The target is an ArsR/SmtB family transcription factor from Actinomycetes, possibly a single domain of the protein, with the sequence: MVRRISIDERAELLPEPPVAELTLTTVLAALADPVRLTLLRVIADAGDGPIDCGDCAAAAPDITRSESTISHHYKVLRDAGITRTHKQGRHRIIEIRRGDVEARFPGLLDAVLAAPGPGA

The starting design is a minibinder of 79 residues: EKEYEKQYKELVEFFKMIPGYDKLMRVVLKLFFELEGDEWIEFVKLMMKDDKLKKLALEEIYKHLEKEEVEEVLRRIKQ

Predicted structure:
Amino acid sequence: MVRRISIDERAELLPEPPVAELTLTTVLAALADPVRLTLLRVIADAGDGPIDCGDCAAAAPDITRSESTISHHYKVLRDAGITRTHKQGRHRIIEIRRGDVEARFPGLLDAVLAAPGPGA
Amino acid sequence: EKEYEKQYKELVEFFKMIPGYDKLMRVVLKLFFELEGDEWIEFVKLMMKDDKLKKLALEEIYKHLEKEEVEEVLRRIKQ
Repeated sequence: MVRRISIDERAELLPEPPVAELTLTTVLAALADPVRLTLLRVIADAGDGPIDCGDCAAAAPDITRSESTISHHYKVLRDAGITRTHKQGRHRIIEIRRGDVEARFPGLLDAVLAAPGPGA
Repeated sequence: EKEYEKQYKELVEFFKMIPGYDKLMRVVLKLFFELEGDEWIEFVKLMMKDDKLKKLALEEIYKHLEKEEVEEVLRRIKQ
């Protein structure tokens, strides 16, 4: 379980879409990647964050071979509006925008994050 | 148009391989049916061409759409 951290009020919020601009197709495309689903599950297990992006990636099983693309995966999630990221000094801090995604697409995140095993 | 078709194909191929995909795909279809516009028809066409997803797509169409809407959707899927 990754530790949640406090966001300094001076932290810089990285660009993200407003909730009204989320689209179903873009959100689905962001969810359609095994690395991104793994990262999201780590964040969700930490109460949707906020958590350090480095700690999130380190806790994610079986993604070490794709480290050079981790920054890209976080950007895809952020651009889709599924997560938000604050920059605080040298750290990037991520959390799931669960309320916003649920408001636009009821049930979607729950279905995706609950679906991963044959034991379902 | 064509970009949407390619994107939808990639989504269908990915999500159908997830264990428990039937529950996920039913949520996705319900959300699509609630959107304004009709670009989701192309998503449904792709599901209708897939052996694993065809029955699920039909069930959700009949479950969530009114009779007139069902007839229109089925007519457009044939195009």

The site is a largely nonpolar surface of the target, formed by Leu24, Thr25, Leu28, Ala29, Leu31, Pro34, Leu37, Leu108, Ala111 and Val112 in helices and by Ala32, Asp33, Phe105, Pro106 and Gly107 in loops. The binder meets it mainly through its first two helices. All structures and binding outcomes described here come from computation, and none has been measured.

The first design carries p.Phe14Ile in binder helix 1, where the phenylalanine lies across target Ala32, Asp33, Pro34 and Leu37. The substitution is predicted to destabilize the complex. Isoleucine keeps only Ala32 and Pro34. Binder Glu39 gains a hydrogen bond to target Thr25, but binder Gln7, Leu11 and Phe15 lose touch with target Thr25, Ala29 and Ala32, respectively. In this setting, the smaller side chain seems to loosen the fit along the helix.

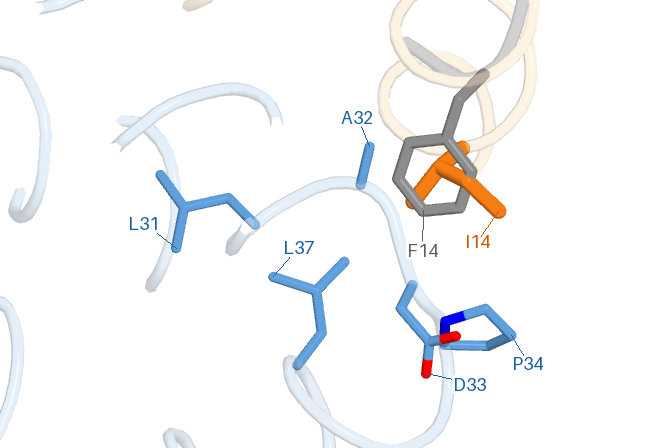
Binder p.Phe14Ile near target Ala32, Asp33, Pro34 and Leu37, with the old side chain in gray, the new one in orange and target residues in blue. Here and below, any dashes link polar atoms that lie close in one sampled model; a bond that most other predictions lack is treated as absent in the text.

Again from the starting design, p.Phe32Tyr adds a hydroxyl to a helix 2 ring that rests against target Leu24 and Leu28. This is expected to hurt binding. Tyrosine retains both leucines and hydrogen-bonds to target Thr25, while binder Gln7 loses its contact with that threonine. The new bond may not repay the cost of taking the hydroxyl out of water.

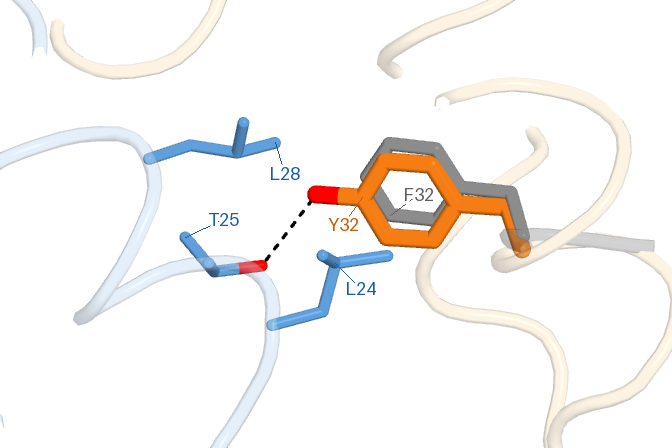
Binder p.Phe32Tyr with target Leu24, Thr25 and Leu28.

In helix 1, p.Leu11Ile reshapes a side chain that touches target Leu28 and Ala29. The substitution is predicted to stabilize the complex and is carried forward into the best design so far. Isoleucine has the same partners, and binder Phe15 loses its contact with target Leu28, so the contacts do not explain the gain. Branching nearer the backbone may simply suit this surface.

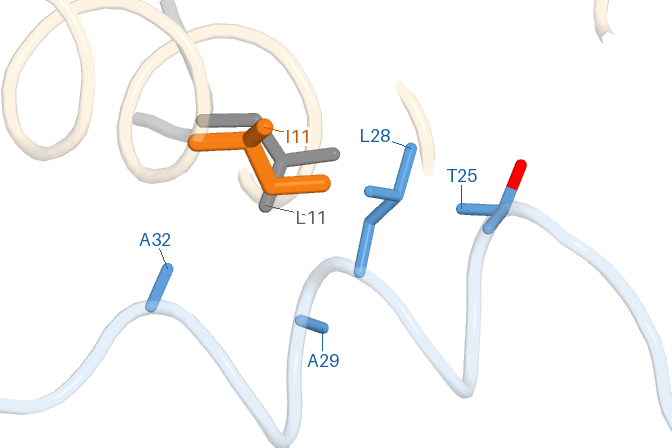
Binder p.Leu11Ile with target Thr25, Leu28, Ala29 and Ala32.

The next design applies p.Phe14Ile with Ile11 in place. Here the phenylalanine reaches target Ala32, Asp33, Pro34, Leu37 and Pro118. The substitution is expected to help, and the best design so far now holds both Ile11 and Ile14. As before, Ile14 touches only Ala32 and Pro34, but its neighbors gain: binder Ile11 reaches target Ala32, Phe15 recovers target Leu28, and Ile18 meets target Leu37. Removing the ring plausibly lets the helix settle when position 11 is isoleucine. The same substitution can thus have opposite effects depending on a residue one turn away.

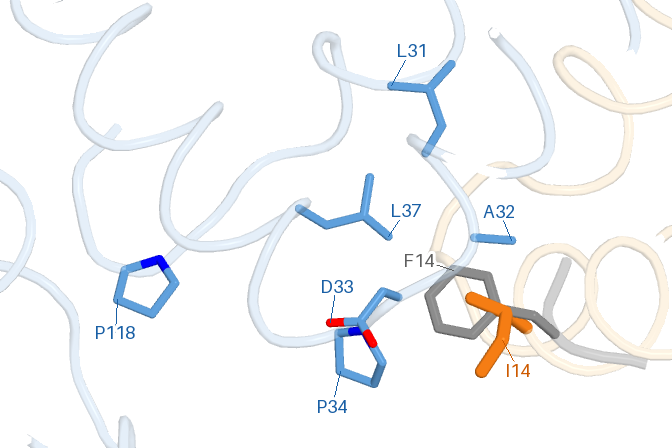
Binder p.Phe14Ile in the Ile11 background, with target Ala32, Asp33, Pro34, Leu37 and Pro118.

In helix 2, p.Leu31Ala shortens a side chain that spans target Leu24 and Phe105. The complex is predicted to be strongly destabilized. Alanine makes no lasting contact with the target, which suggests that leucine's reach is needed to bury these hydrophobic residues.

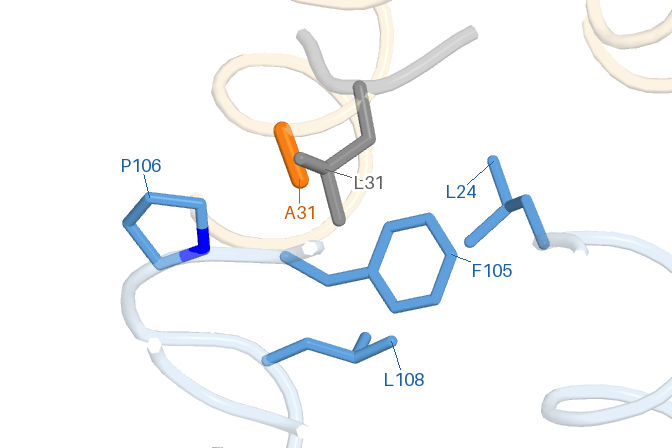
Binder p.Leu31Ala with target Leu24, Phe105, Pro106 and Leu108.

The substitution p.Tyr8Phe removes the hydroxyl from a helix 1 residue that only grazes target Thr25. It is expected to hurt considerably. Phenylalanine brushes the threonine just as lightly, leaving the loss unexplained by contacts. The hydroxyl may provide an intermittent polar interaction or support the binder's own structure.

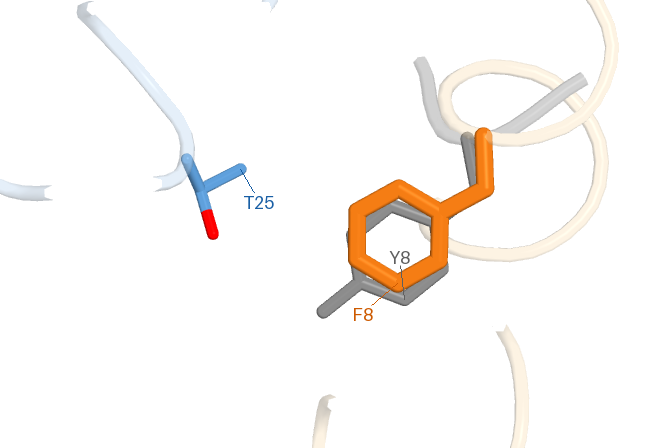
Binder p.Tyr8Phe with target Thr25.

With p.Ile14Glu, a charged side chain replaces the one lying against target Ala32 and Pro34. A large destabilization is predicted. Glutamate keeps Ala32 but loses Pro34, although binder Tyr8 gains a hydrogen bond to target Thr25. A carboxylate probably suits this nonpolar patch poorly, and target Asp33 nearby may repel it.

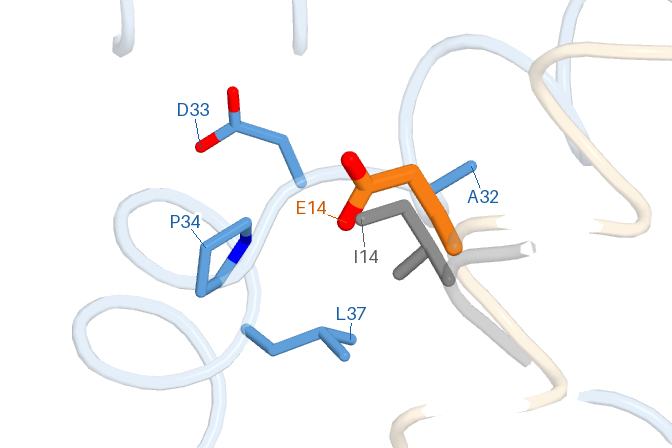
Binder p.Ile14Glu with target Ala32, Asp33, Pro34 and Leu37.

Binder Val28, in helix 2, sits against target Leu28, and p.Val28Ile enlarges it by one carbon. The change is expected to hurt. Isoleucine meets the same leucine, and binder Tyr8 again hydrogen-bonds to target Thr25. The extra bulk finds no new partner, perhaps because valine already fills the available space.

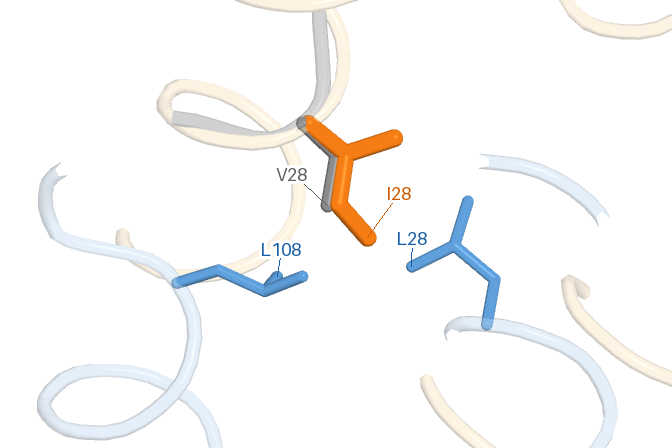
Binder p.Val28Ile with target Leu28 and Leu108.

At the same position, p.Val28Met exchanges the valine facing target Leu28 for a longer, flexible chain. This design is predicted to form a much less stable complex. Methionine still touches Leu28, while binder Ile14 now reaches target Asp33 and binder Ile18 reaches target Val112. Together with the isoleucine result, this suggests a tight space in which larger residues shift the binder.

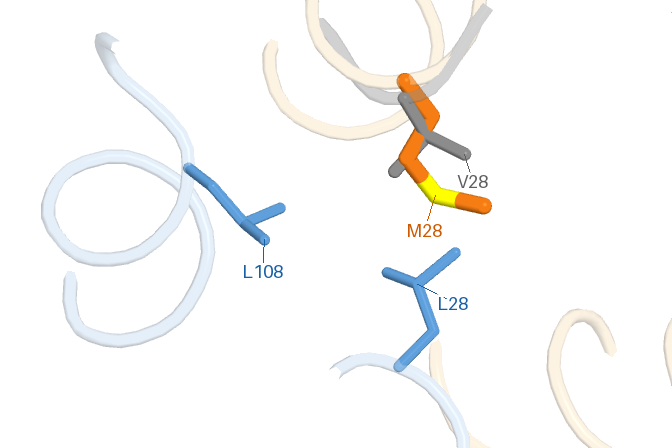
Binder p.Val28Met with target Leu28 and Leu108.

The substitution p.Phe32Leu replaces the ring covering target Leu24 and Leu28 with an aliphatic group. It is predicted to destabilize the complex. Leucine holds Leu24 but no longer reaches Leu28. Phenylalanine appears to suit this spot because it spans both without introducing tyrosine's polar group.

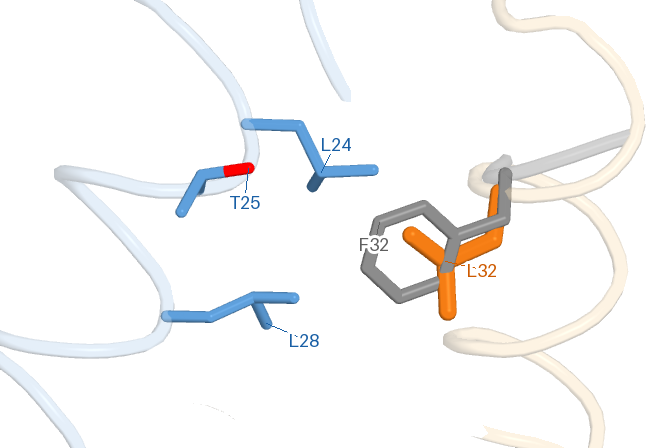
Binder p.Phe32Leu with target Leu24, Thr25 and Leu28.

Returning to helix 1, p.Tyr8Glu puts an acid in place of the tyrosine that skims target Thr25. This is expected to hurt binding badly. Glutamate has no persistent target contact, though binder Phe32 now touches Thr25. Since phenylalanine also fares poorly, neither polarity nor a ring alone seems to replace tyrosine.

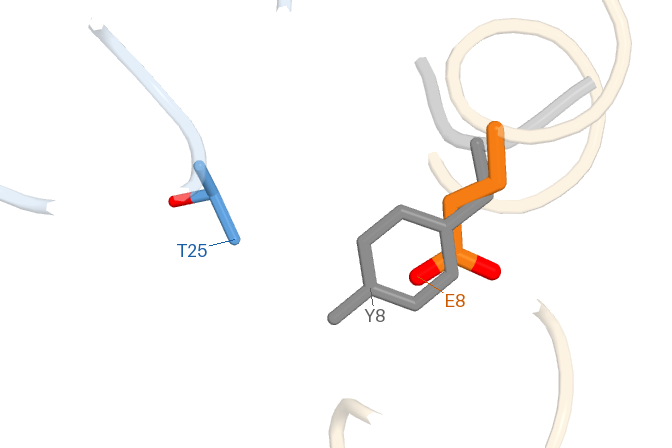
Binder p.Tyr8Glu with target Thr25.

Binder Leu24, in helix 2, nestles against target Ala111 and Val112, and p.Leu24Tyr introduces a larger, aromatic residue there. The complex is predicted to be greatly destabilized. Tyrosine keeps both partners and adds target Leu108. Binder Val27 also gains target Ala111 and binder Tyr8 hydrogen-bonds to target Thr25, but binder Ile14 loses target Pro34. The ring may wedge the binder out of position despite the added contacts.

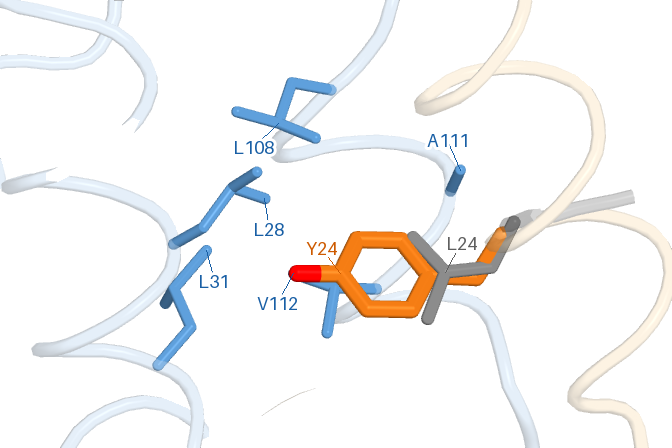
Binder p.Leu24Tyr with target Leu28, Leu31, Leu108, Ala111 and Val112.

In helix 1, p.Phe15His alters a ring that lies among target Leu28, Leu31 and Ala32. The substitution is expected to hurt severely. The model cannot place this design on the target with confidence, so its contacts cannot be interpreted. A smaller, polar ring is probably a poor match for so hydrophobic a surface.

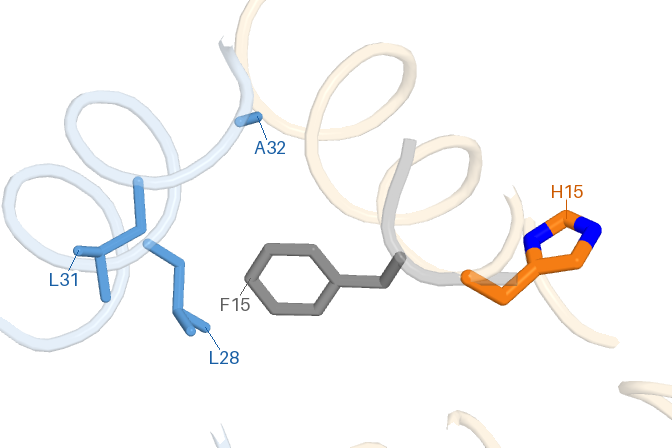
Binder p.Phe15His with target Leu28, Leu31 and Ala32.

The next design, p.Phe15Leu, offers target Leu28, Leu31 and Ala32 an aliphatic side chain instead of the phenyl ring. It is predicted to destabilize the complex markedly. Leucine retains only a faint contact with Leu28, while binder Tyr8 hydrogen-bonds to target Thr25. Hydrophobicity is apparently insufficient without phenylalanine's size and shape.

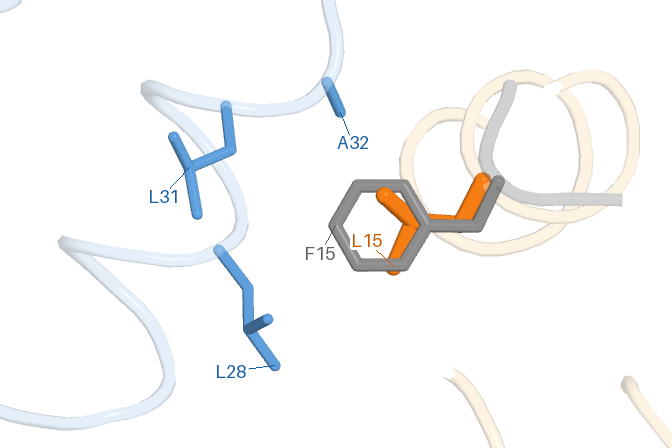
Binder p.Phe15Leu with target Leu28, Leu31 and Ala32.

With p.Tyr8Thr, the tyrosine at the fringe of target Thr25 becomes a short residue that still bears a hydroxyl. This is expected to hurt greatly. Threonine makes no sustained target contact, and binder Glu39 forms a hydrogen bond to Thr25. The variants at position 8 suggest that ring and hydroxyl are needed together, although tyrosine's marginal contact does not show why.

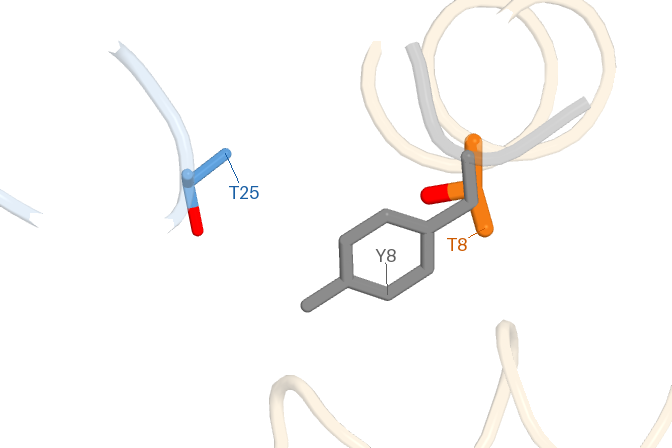
Binder p.Tyr8Thr with target Thr25.

In the loop after helix 2, p.Leu35Asp places a charge where leucine touches target Leu24. Predicted stability is essentially unchanged, and the substitution is not carried forward. Aspartate gives up the contact, which implies that it contributes little. At this edge of the interface, the carboxylate can probably remain in water.

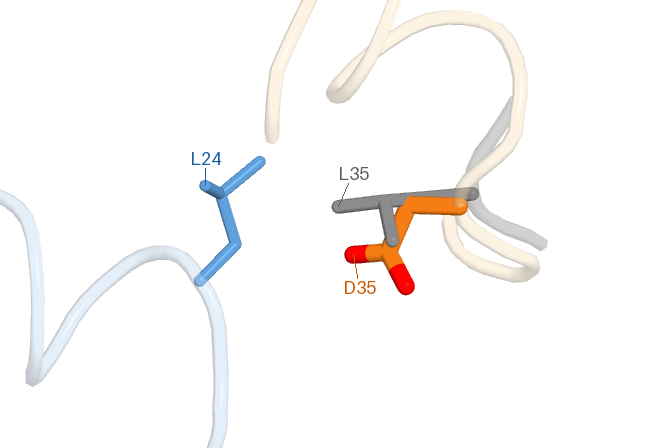
Binder p.Leu35Asp with target Leu24.

The substitution p.Phe15Tyr adds a hydroxyl to the ring set among target Leu28, Leu31 and Ala32. It is predicted to destabilize the complex strongly. Tyrosine preserves these contacts and hydrogen-bonds to the backbone of target Leu28, but binder Ile11 loses target Ala32. Accommodating the hydroxyl may displace the helix. With histidine and leucine also disfavored, the site appears to select for both the shape and the nonpolar character of phenylalanine.

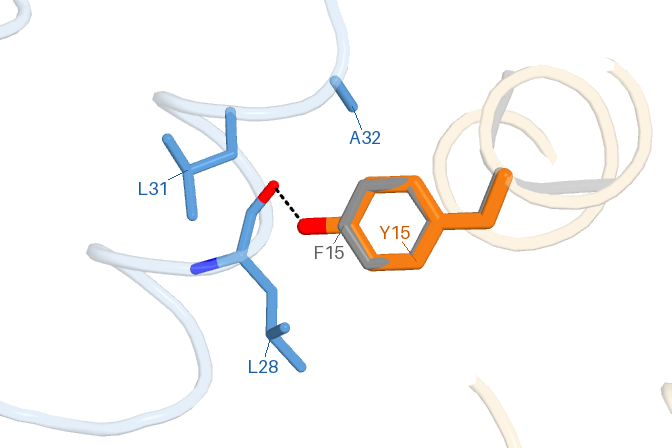
Binder p.Phe15Tyr with target Leu28, Leu31 and Ala32.

The best design overall combines p.Leu11Ile and p.Phe14Ile. It is predicted to form a far more stable complex than the starting design, with a confidently modelled interface. Its sequence is: EKEYEKQYKEIVEIFKMIPGYDKLMRVVLKLFFELEGDEWIEFVKLMMKDDKLKKLALEEIYKHLEKEEVEEVLRRIKQ

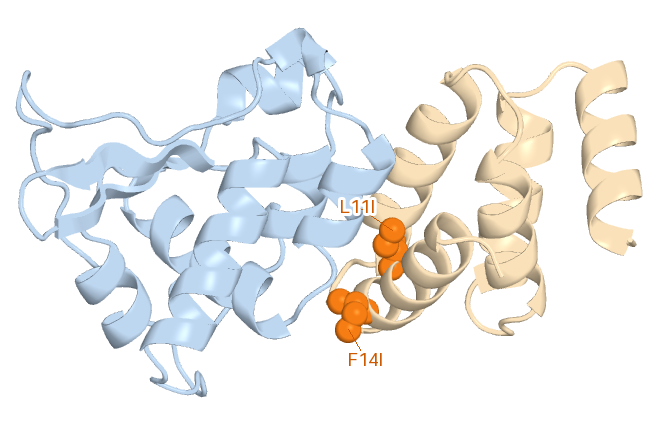
The final complex, with the target in pale blue, the binder in pale orange and the side chains that differ from the start, Ile11 and Ile14, as orange spheres.

Against this target, the predictions favor a closely fitted hydrophobic face built from both helices. In binder helix 1, they favor isoleucine at 11 against target Leu28, Ala29 and Ala32, and an unmodified phenyl ring at 15 against target Leu28, Leu31 and Ala32. Isoleucine at 14, against target Ala32 and Pro34, is preferred when Ile11 accompanies it. Tyr8 is best retained, although its role is unclear.

In binder helix 2, the predictions favor leucine at 24 against target Ala111 and Val112, and a compact valine at 28 against target Leu28. Position 31 calls for leucine's reach to target Leu24 and Phe105, and position 32 for phenylalanine spanning target Leu24 and Leu28. Binder Ile18 and Val27 add contacts with target Leu37 and Gly107 but are untested, while position 35 tolerates a charge.

The predictions disfavor extra bulk at 24 and 28, smaller side chains at 15, 31 and 32, an acid at 14, and polar groups on the rings at 15 and 32. They give little reason to pursue hydrogen bonds to target Thr25, since every design that gains one is predicted to be less stable than the design it comes from.